# Side-chain replacements in a nanobody against YfiT

A surface that mixes aromatic rings, histidines and charges of both signs poses a problem of balance: a binder must cover its nonpolar patches while compensating every polar group that it strips of water. The site studied here, formed from helices, strands and loops, belonged to the putative metal-dependent hydrolase YfiT from Planctomycetota, and the binder was a nanobody (VHH).

Target sequence: MDRALIDAYESAPAKLRAAAAGLTREELTARPGPGAWSILEVVSHIADSDAISIDRMKRIVTEDNPPLLYANETAYVARLFTHDQDLEDALTLLEVGRRQWARVLRRLPDDAFTRTGTHNRRGTVTLGMLVGDYIAHIDEHLTFIHGKRANLGKPV

Starting nanobody: QVQLVESGGGLVQPGGSLRLSCAASGFTVSNRALTWVRQAPGKGPEWIAEIFVDGSINRDDSTKGRFTISRDNAKNTLYLQMTSLKPEDTALYYCTAGREHSLSLDPELAYRGPGTQVTVSS

All structures and effects on binding came from structure prediction, and are plausible estimates rather than measurements. Residues are numbered sequentially along each chain, not by an antibody scheme. Each step made replacements in the nanobody and was compared with the baseline, the best design up to that point.

## Step 1: L103W and D106T

With L103W and D106T, both in the CDR3 loop, the design ranked lower than the start. One replacement enlarged a hydrophobic side chain and the other removed a charge. Neither design could be placed reliably on the target, so contacts offered no explanation.

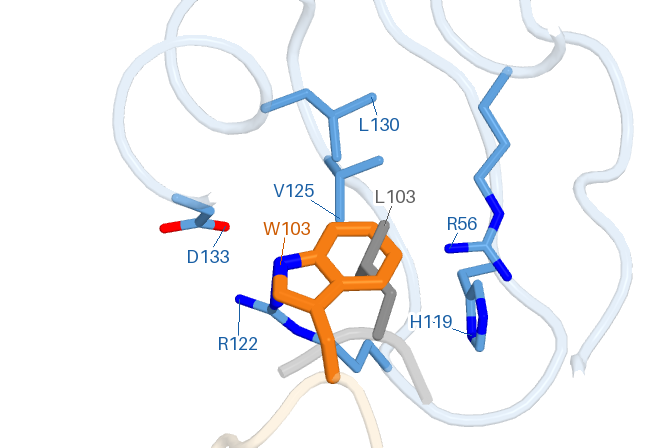
L103W near target His119, Arg122 and Leu130, with the old side chain gray, the new one orange and target residues blue. Throughout, dashed lines are the polar contacts of just the one model drawn; the text counts only contacts that most of the models share.

## Step 2: D106K and E108G

D106K and E108G were predicted to diminish binding. They reversed one negative charge in CDR3 and deleted another, but the binding geometry remained uncertain. The start stayed as the baseline.

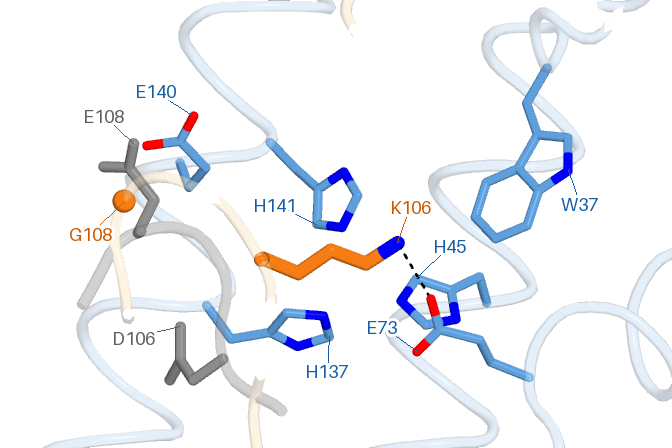
D106K and E108G near target Trp37, His45 and His141, with the old binder laid onto the new pose.

## Step 3: S104I and P107I

The CDR3 pair S104I and P107I ranked higher and became the baseline. A well-defined complex emerged, in which Ile104 lay against target Tyr134 and His137, and Ile107 against target Trp37 and Thr74. Covering these rings with branched hydrocarbon may have helped, as may freeing the backbone from proline; the contributions could not be separated.

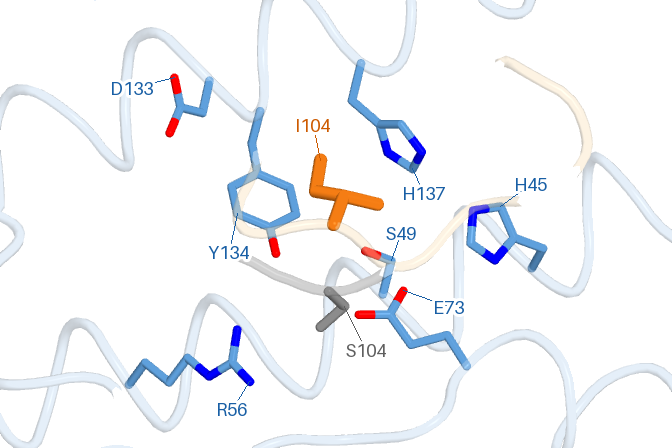
S104I among target residues including Arg56, Tyr134 and His137.

## Step 4: S102E and E108G

Combining S102E with E108G in CDR3 sent the design far down the ranking. Ser102 had only grazed target Arg122, whereas Glu108 had rested on target Trp37 and His141, hydrogen-bonded to the Trp37 backbone and formed a salt bridge with target Lys148. The variant had no reliable placement, plausibly because glycine could supply none of that side-chain anchoring.

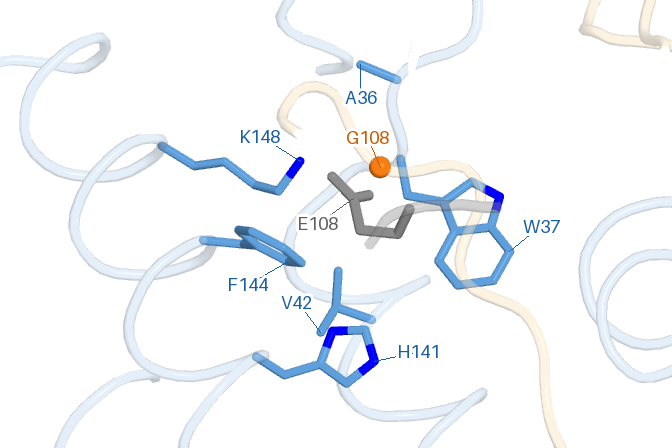
E108G beside target Trp37, His141 and Lys148.

## Step 5: E50D and L105P

E50D in CDR2 and L105P in CDR3 were predicted to boost binding, and both were carried forward. The shorter Asp50 kept the hydrogen bond to target Tyr70. Pro105 also stayed against Tyr70, but touched target Glu73 where leucine had touched Asn72.

Elsewhere, binder Ser56 gained a hydrogen bond to target Arg121, while binder Arg99 lost its salt bridge to target Glu140 and binder Leu103 left target Leu130. This mixed exchange did not clearly explain the gain.

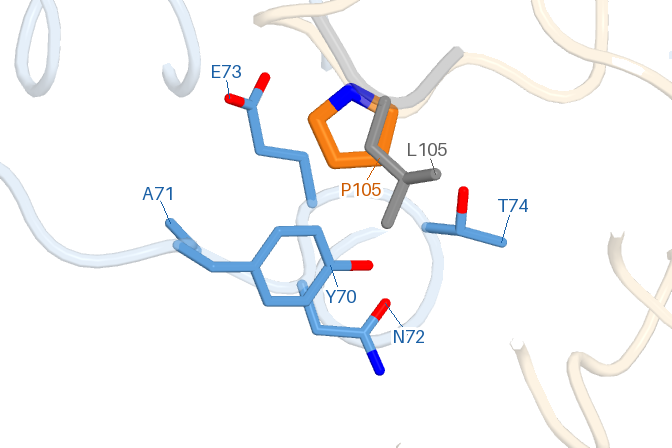
L105P along target Tyr70 to Thr74.

## Step 6: A33K and H101S

A variant carrying A33K in CDR1 and H101S in CDR3 ranked lower. Ala33 had brushed target Arg122, and Lys33 merely brushed target Tyr70. Ser101 made a backbone hydrogen bond to Arg122, whereas His101 had lacked a steady partner. The contacts left the decline unexplained.

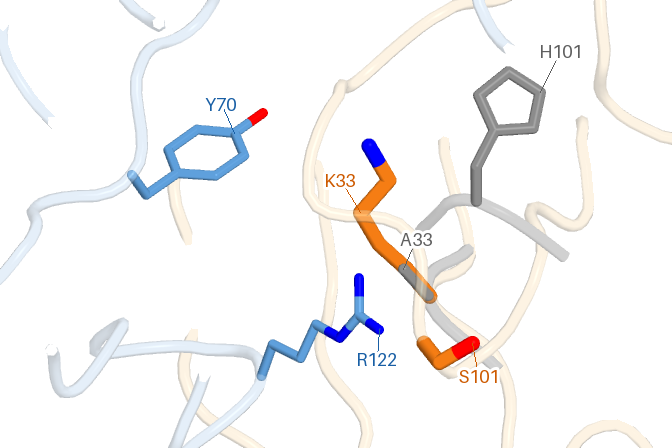
H101S and A33K near target Tyr70 and Arg122, with the old binder laid onto the new pose.

## Step 7: S56T and I104S

Predicted binding diminished sharply with S56T in CDR2 and I104S in CDR3. Ser56 had bonded to target Arg121 and Ile104 had covered target Tyr134 and His137, but the variant's position was uncertain. Serine was perhaps too small to hold position 104 against the target, although threonine's extra methyl group could also have interfered.

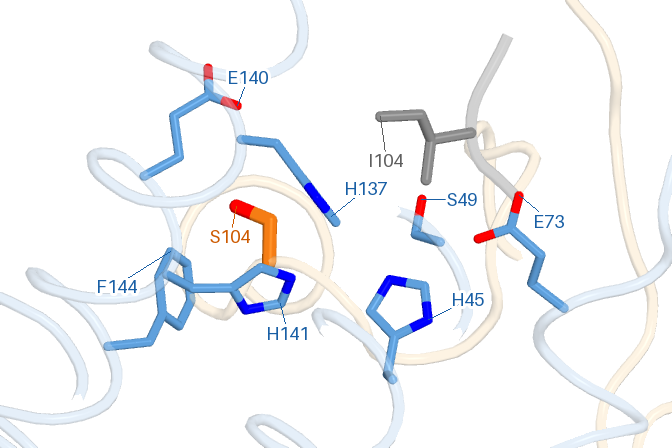
I104S near target His45, Glu73 and His137, with the variant laid onto the earlier design's pose.

## Step 8: N58Y and P105S

N58Y in CDR2, together with P105S, ranked far lower. Tyr58, like the asparagine before it, only skimmed the target around Tyr70. Ser105 kept proline's neighbours, adding contact with target Asn72 and a backbone hydrogen bond to target Glu73. The binder regained the Arg99 and Leu103 contacts lost in step 5 but gave up the Ser56 bond. These changes did not account for so large a fall.

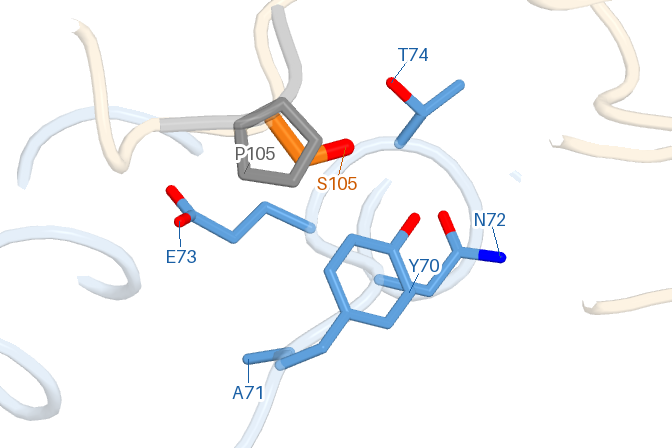
P105S beside target Tyr70, Asn72 and Glu73.

## Step 9: I107Y and L109M

The CDR3 replacements I107Y and L109M were predicted to diminish binding greatly. Tyr107 stayed on target Trp37 but exchanged Thr74 for Gly35, bonding to its backbone. Met109 added target His137 to leucine's partners, Glu140, His141 and Phe144. Meanwhile, framework Leu92 and Arg112 lost contact with target Pro34, and binder Pro105 with target Glu73, suggesting that the longer side chains displaced neighbouring parts of the interface.

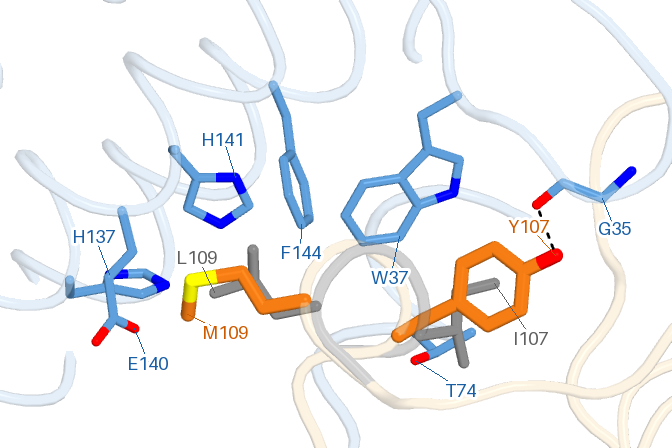
L109M and I107Y near target Gly35, Trp37, His141 and Phe144.

## Step 10: F52A and N58Y

Pairing F52A with N58Y in CDR2 left the design far below the baseline. Phe52 had spanned target Tyr70 and Arg121, but Ala52 reached only the arginine, which Tyr58 also pressed against. Binder Ser56 and Leu92 lost their contacts. The missing phenyl ring was a plausible cause, though Tyr58 had now appeared in two poorly ranked variants.

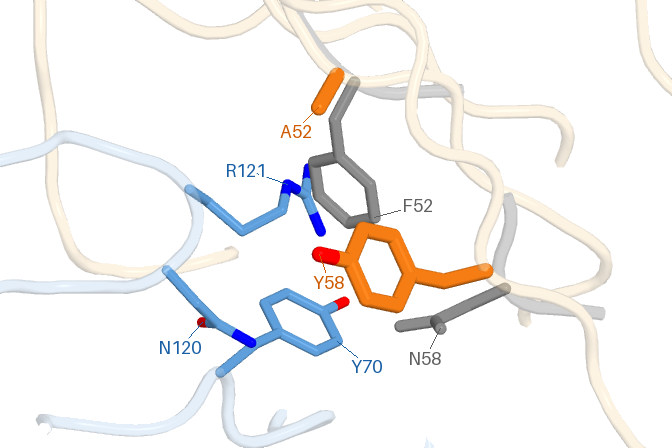
N58Y and F52A with target Tyr70, Asn120 and Arg121.

## Step 11: P105S and I107P

P105S and I107P ranked much lower. Pro105 had contacted target Tyr70 and Glu73, and Ile107 target Trp37 and Thr74; without them, no dependable complex was obtained. Proline lacks a backbone NH and restricts loop shape, which may have been unsuitable at 107, but Ser105 could have shared the blame.

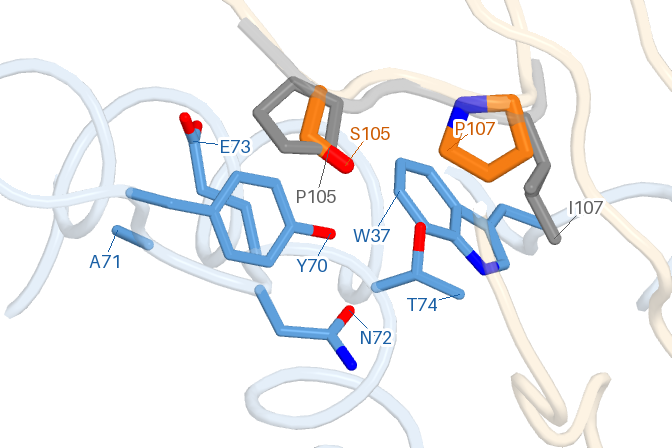
P105S and I107P near target Trp37, Tyr70 and Thr74.

## Step 12: S56W and D106T

A steep drop in predicted binding followed S56W and D106T. Asp106 had hydrogen-bonded to target His45, His137 and His141, a cluster that neutral threonine was unlikely to satisfy as well as a carboxylate. Tryptophan also put a bulky ring where Ser56 had bonded to target Arg121. Either change could explain why the variant lacked a clear binding mode.

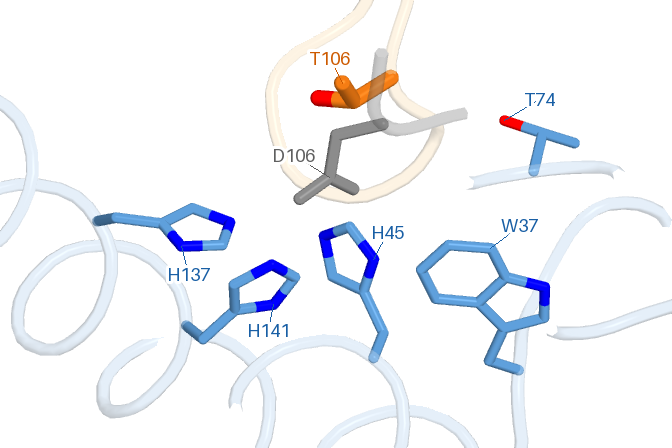
D106T near target His45, His137 and His141, with the variant laid onto the earlier design's pose.

## Step 13: I104D and P105L

With I104D and P105L, the design ranked higher and became the baseline. Asp104 traded isoleucine's contacts with target Tyr134 and His137 for a salt bridge to target Arg56 and a hydrogen bond to the backbone of target Ala71. Leu105 lay against target Tyr70, Asn72 and Thr74, and its backbone paired with those of target Ala71, Glu73 and Thr74, as proline's had not.

Binder Arg99 recovered its salt bridge, and binder Leu103 gained a backbone hydrogen bond to target His119. The gains apparently outweighed lost packing on target Thr74 and Val125 by binder Trp47 and Leu103, and the closeness of Asp104 and Asp106 to negatively charged target Glu73. Since step 5 had replaced this same leucine, its value probably depended on the accompanying residues.

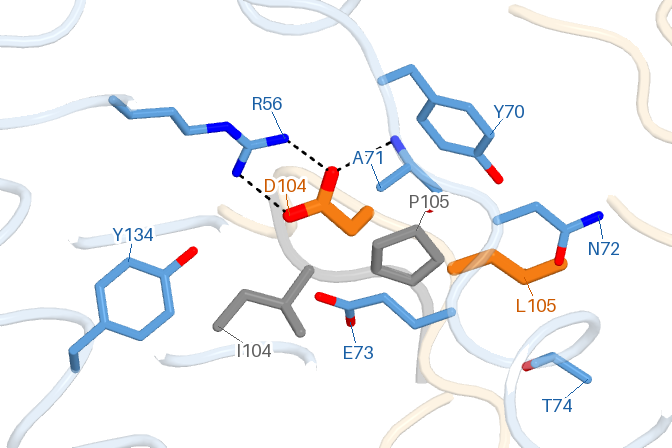
I104D and P105L with target Arg56, Tyr70 to Thr74, and Tyr134.

## Step 14: D50Y and H101W

D50Y and H101W were predicted to diminish binding substantially. Tyr50, like Asp50 in this baseline, hardly met target Tyr70. Trp101 kept histidine's backbone bond to target Arg122 and added packing on target His137 and Glu140. Although other packing also appeared, binder Pro45, Ser56 and Leu92 lost their partners, so the larger rings may have shifted the nanobody unfavourably.

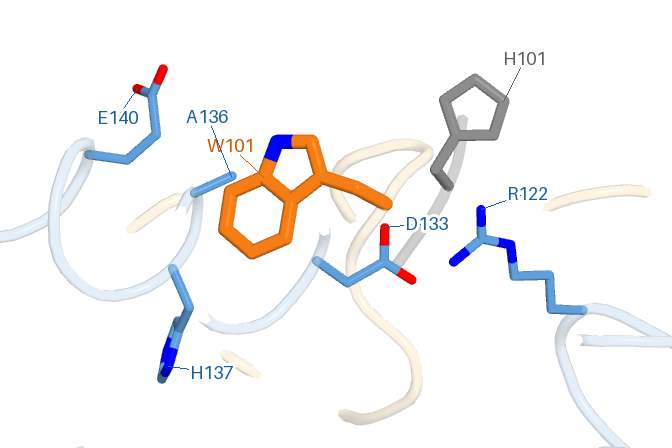
H101W near target Arg122, His137 and Glu140.

## Step 15: L105S and L109P

The variant with L105S and L109P ranked far lower. It could not be positioned with confidence, having lost the leucines that covered target Tyr70 and Phe144, respectively. Reduced hydrophobic packing was a likely cause, and proline may also have distorted CDR3.

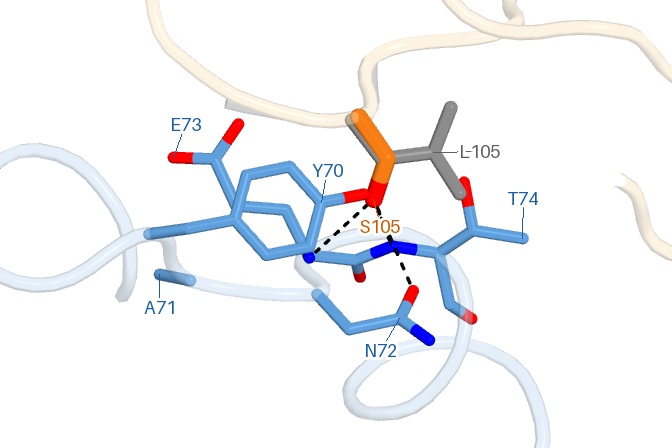
L105S along target Tyr70 to Thr74.

## Step 16: N58W and L109T

N58W and L109T diminished predicted binding, and the baseline stood. Trp58 settled against target Tyr70 and Asn72, where asparagine had made little contact, and Thr109 kept leucine's partners. Binder Glu108 gained contact with target Val42, but binder Ser56 and His101 lost hydrogen bonds and Arg112 lost packing. Those losses, or threonine's smaller nonpolar surface, may have been responsible.

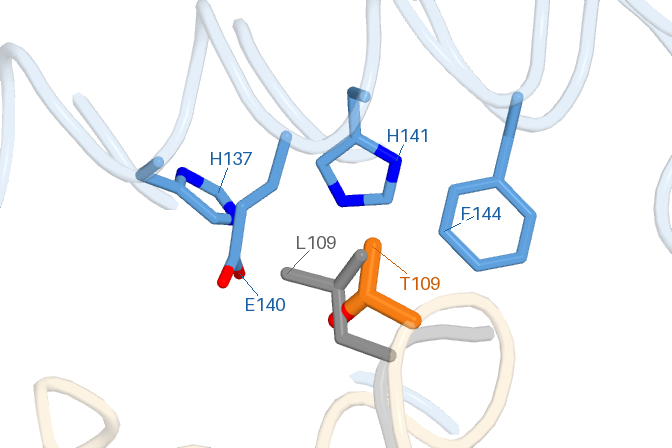
L109T beside target His137, Glu140, His141 and Phe144.

## The design carrying E50D, S104D and P107I

The design from step 13 was the best overall and ranked far higher than the start. It carried Asp50, Asp104 and Ile107, with the original leucine back at 105, and its interface was predicted with confidence.

Final nanobody: QVQLVESGGGLVQPGGSLRLSCAASGFTVSNRALTWVRQAPGKGPEWIADIFVDGSINRDDSTKGRFTISRDNAKNTLYLQMTSLKPEDTALYYCTAGREHSLDLDIELAYRGPGTQVTVSS

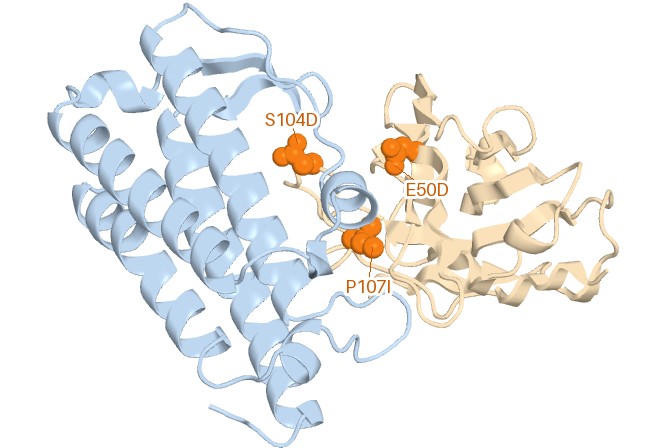
The whole final complex, with the target pale blue, the binder pale orange and side chains that differ from the start as orange spheres.

## What the target asked of a binder

Because replacements came in pairs, preferences at single positions remained inferences. The predictions favoured a CDR3 that alternated acidic and aliphatic side chains. Asp104 met target Arg56, Asp106 the target's histidine cluster, and Glu108 target Lys148. Alongside them, Leu105 covered target Tyr70, Ile107 target Trp37, and Leu109 target His141 and Phe144. Isoleucine at 104 with proline at 105 was a workable but lower-ranked alternative.

Around this core, the favoured design had an aromatic Phe52 and a small, polar Ser56 at target Arg121, and a positive Arg99 opposite target Glu140. The framework also engaged the target loop from Pro34 to Trp37, and its Asp60 paired with target Arg79.

The predictions disfavoured variants that removed the acids at binder positions 106 or 108, removed the ring at 52, placed serine at 104 or 105, or replaced Ile107 or Leu109. Every variant that introduced tyrosine or tryptophan also ranked lower, even when the ring found new contacts. Matched charges, backbone hydrogen bonds and medium-sized hydrophobic side chains were favoured over added bulk.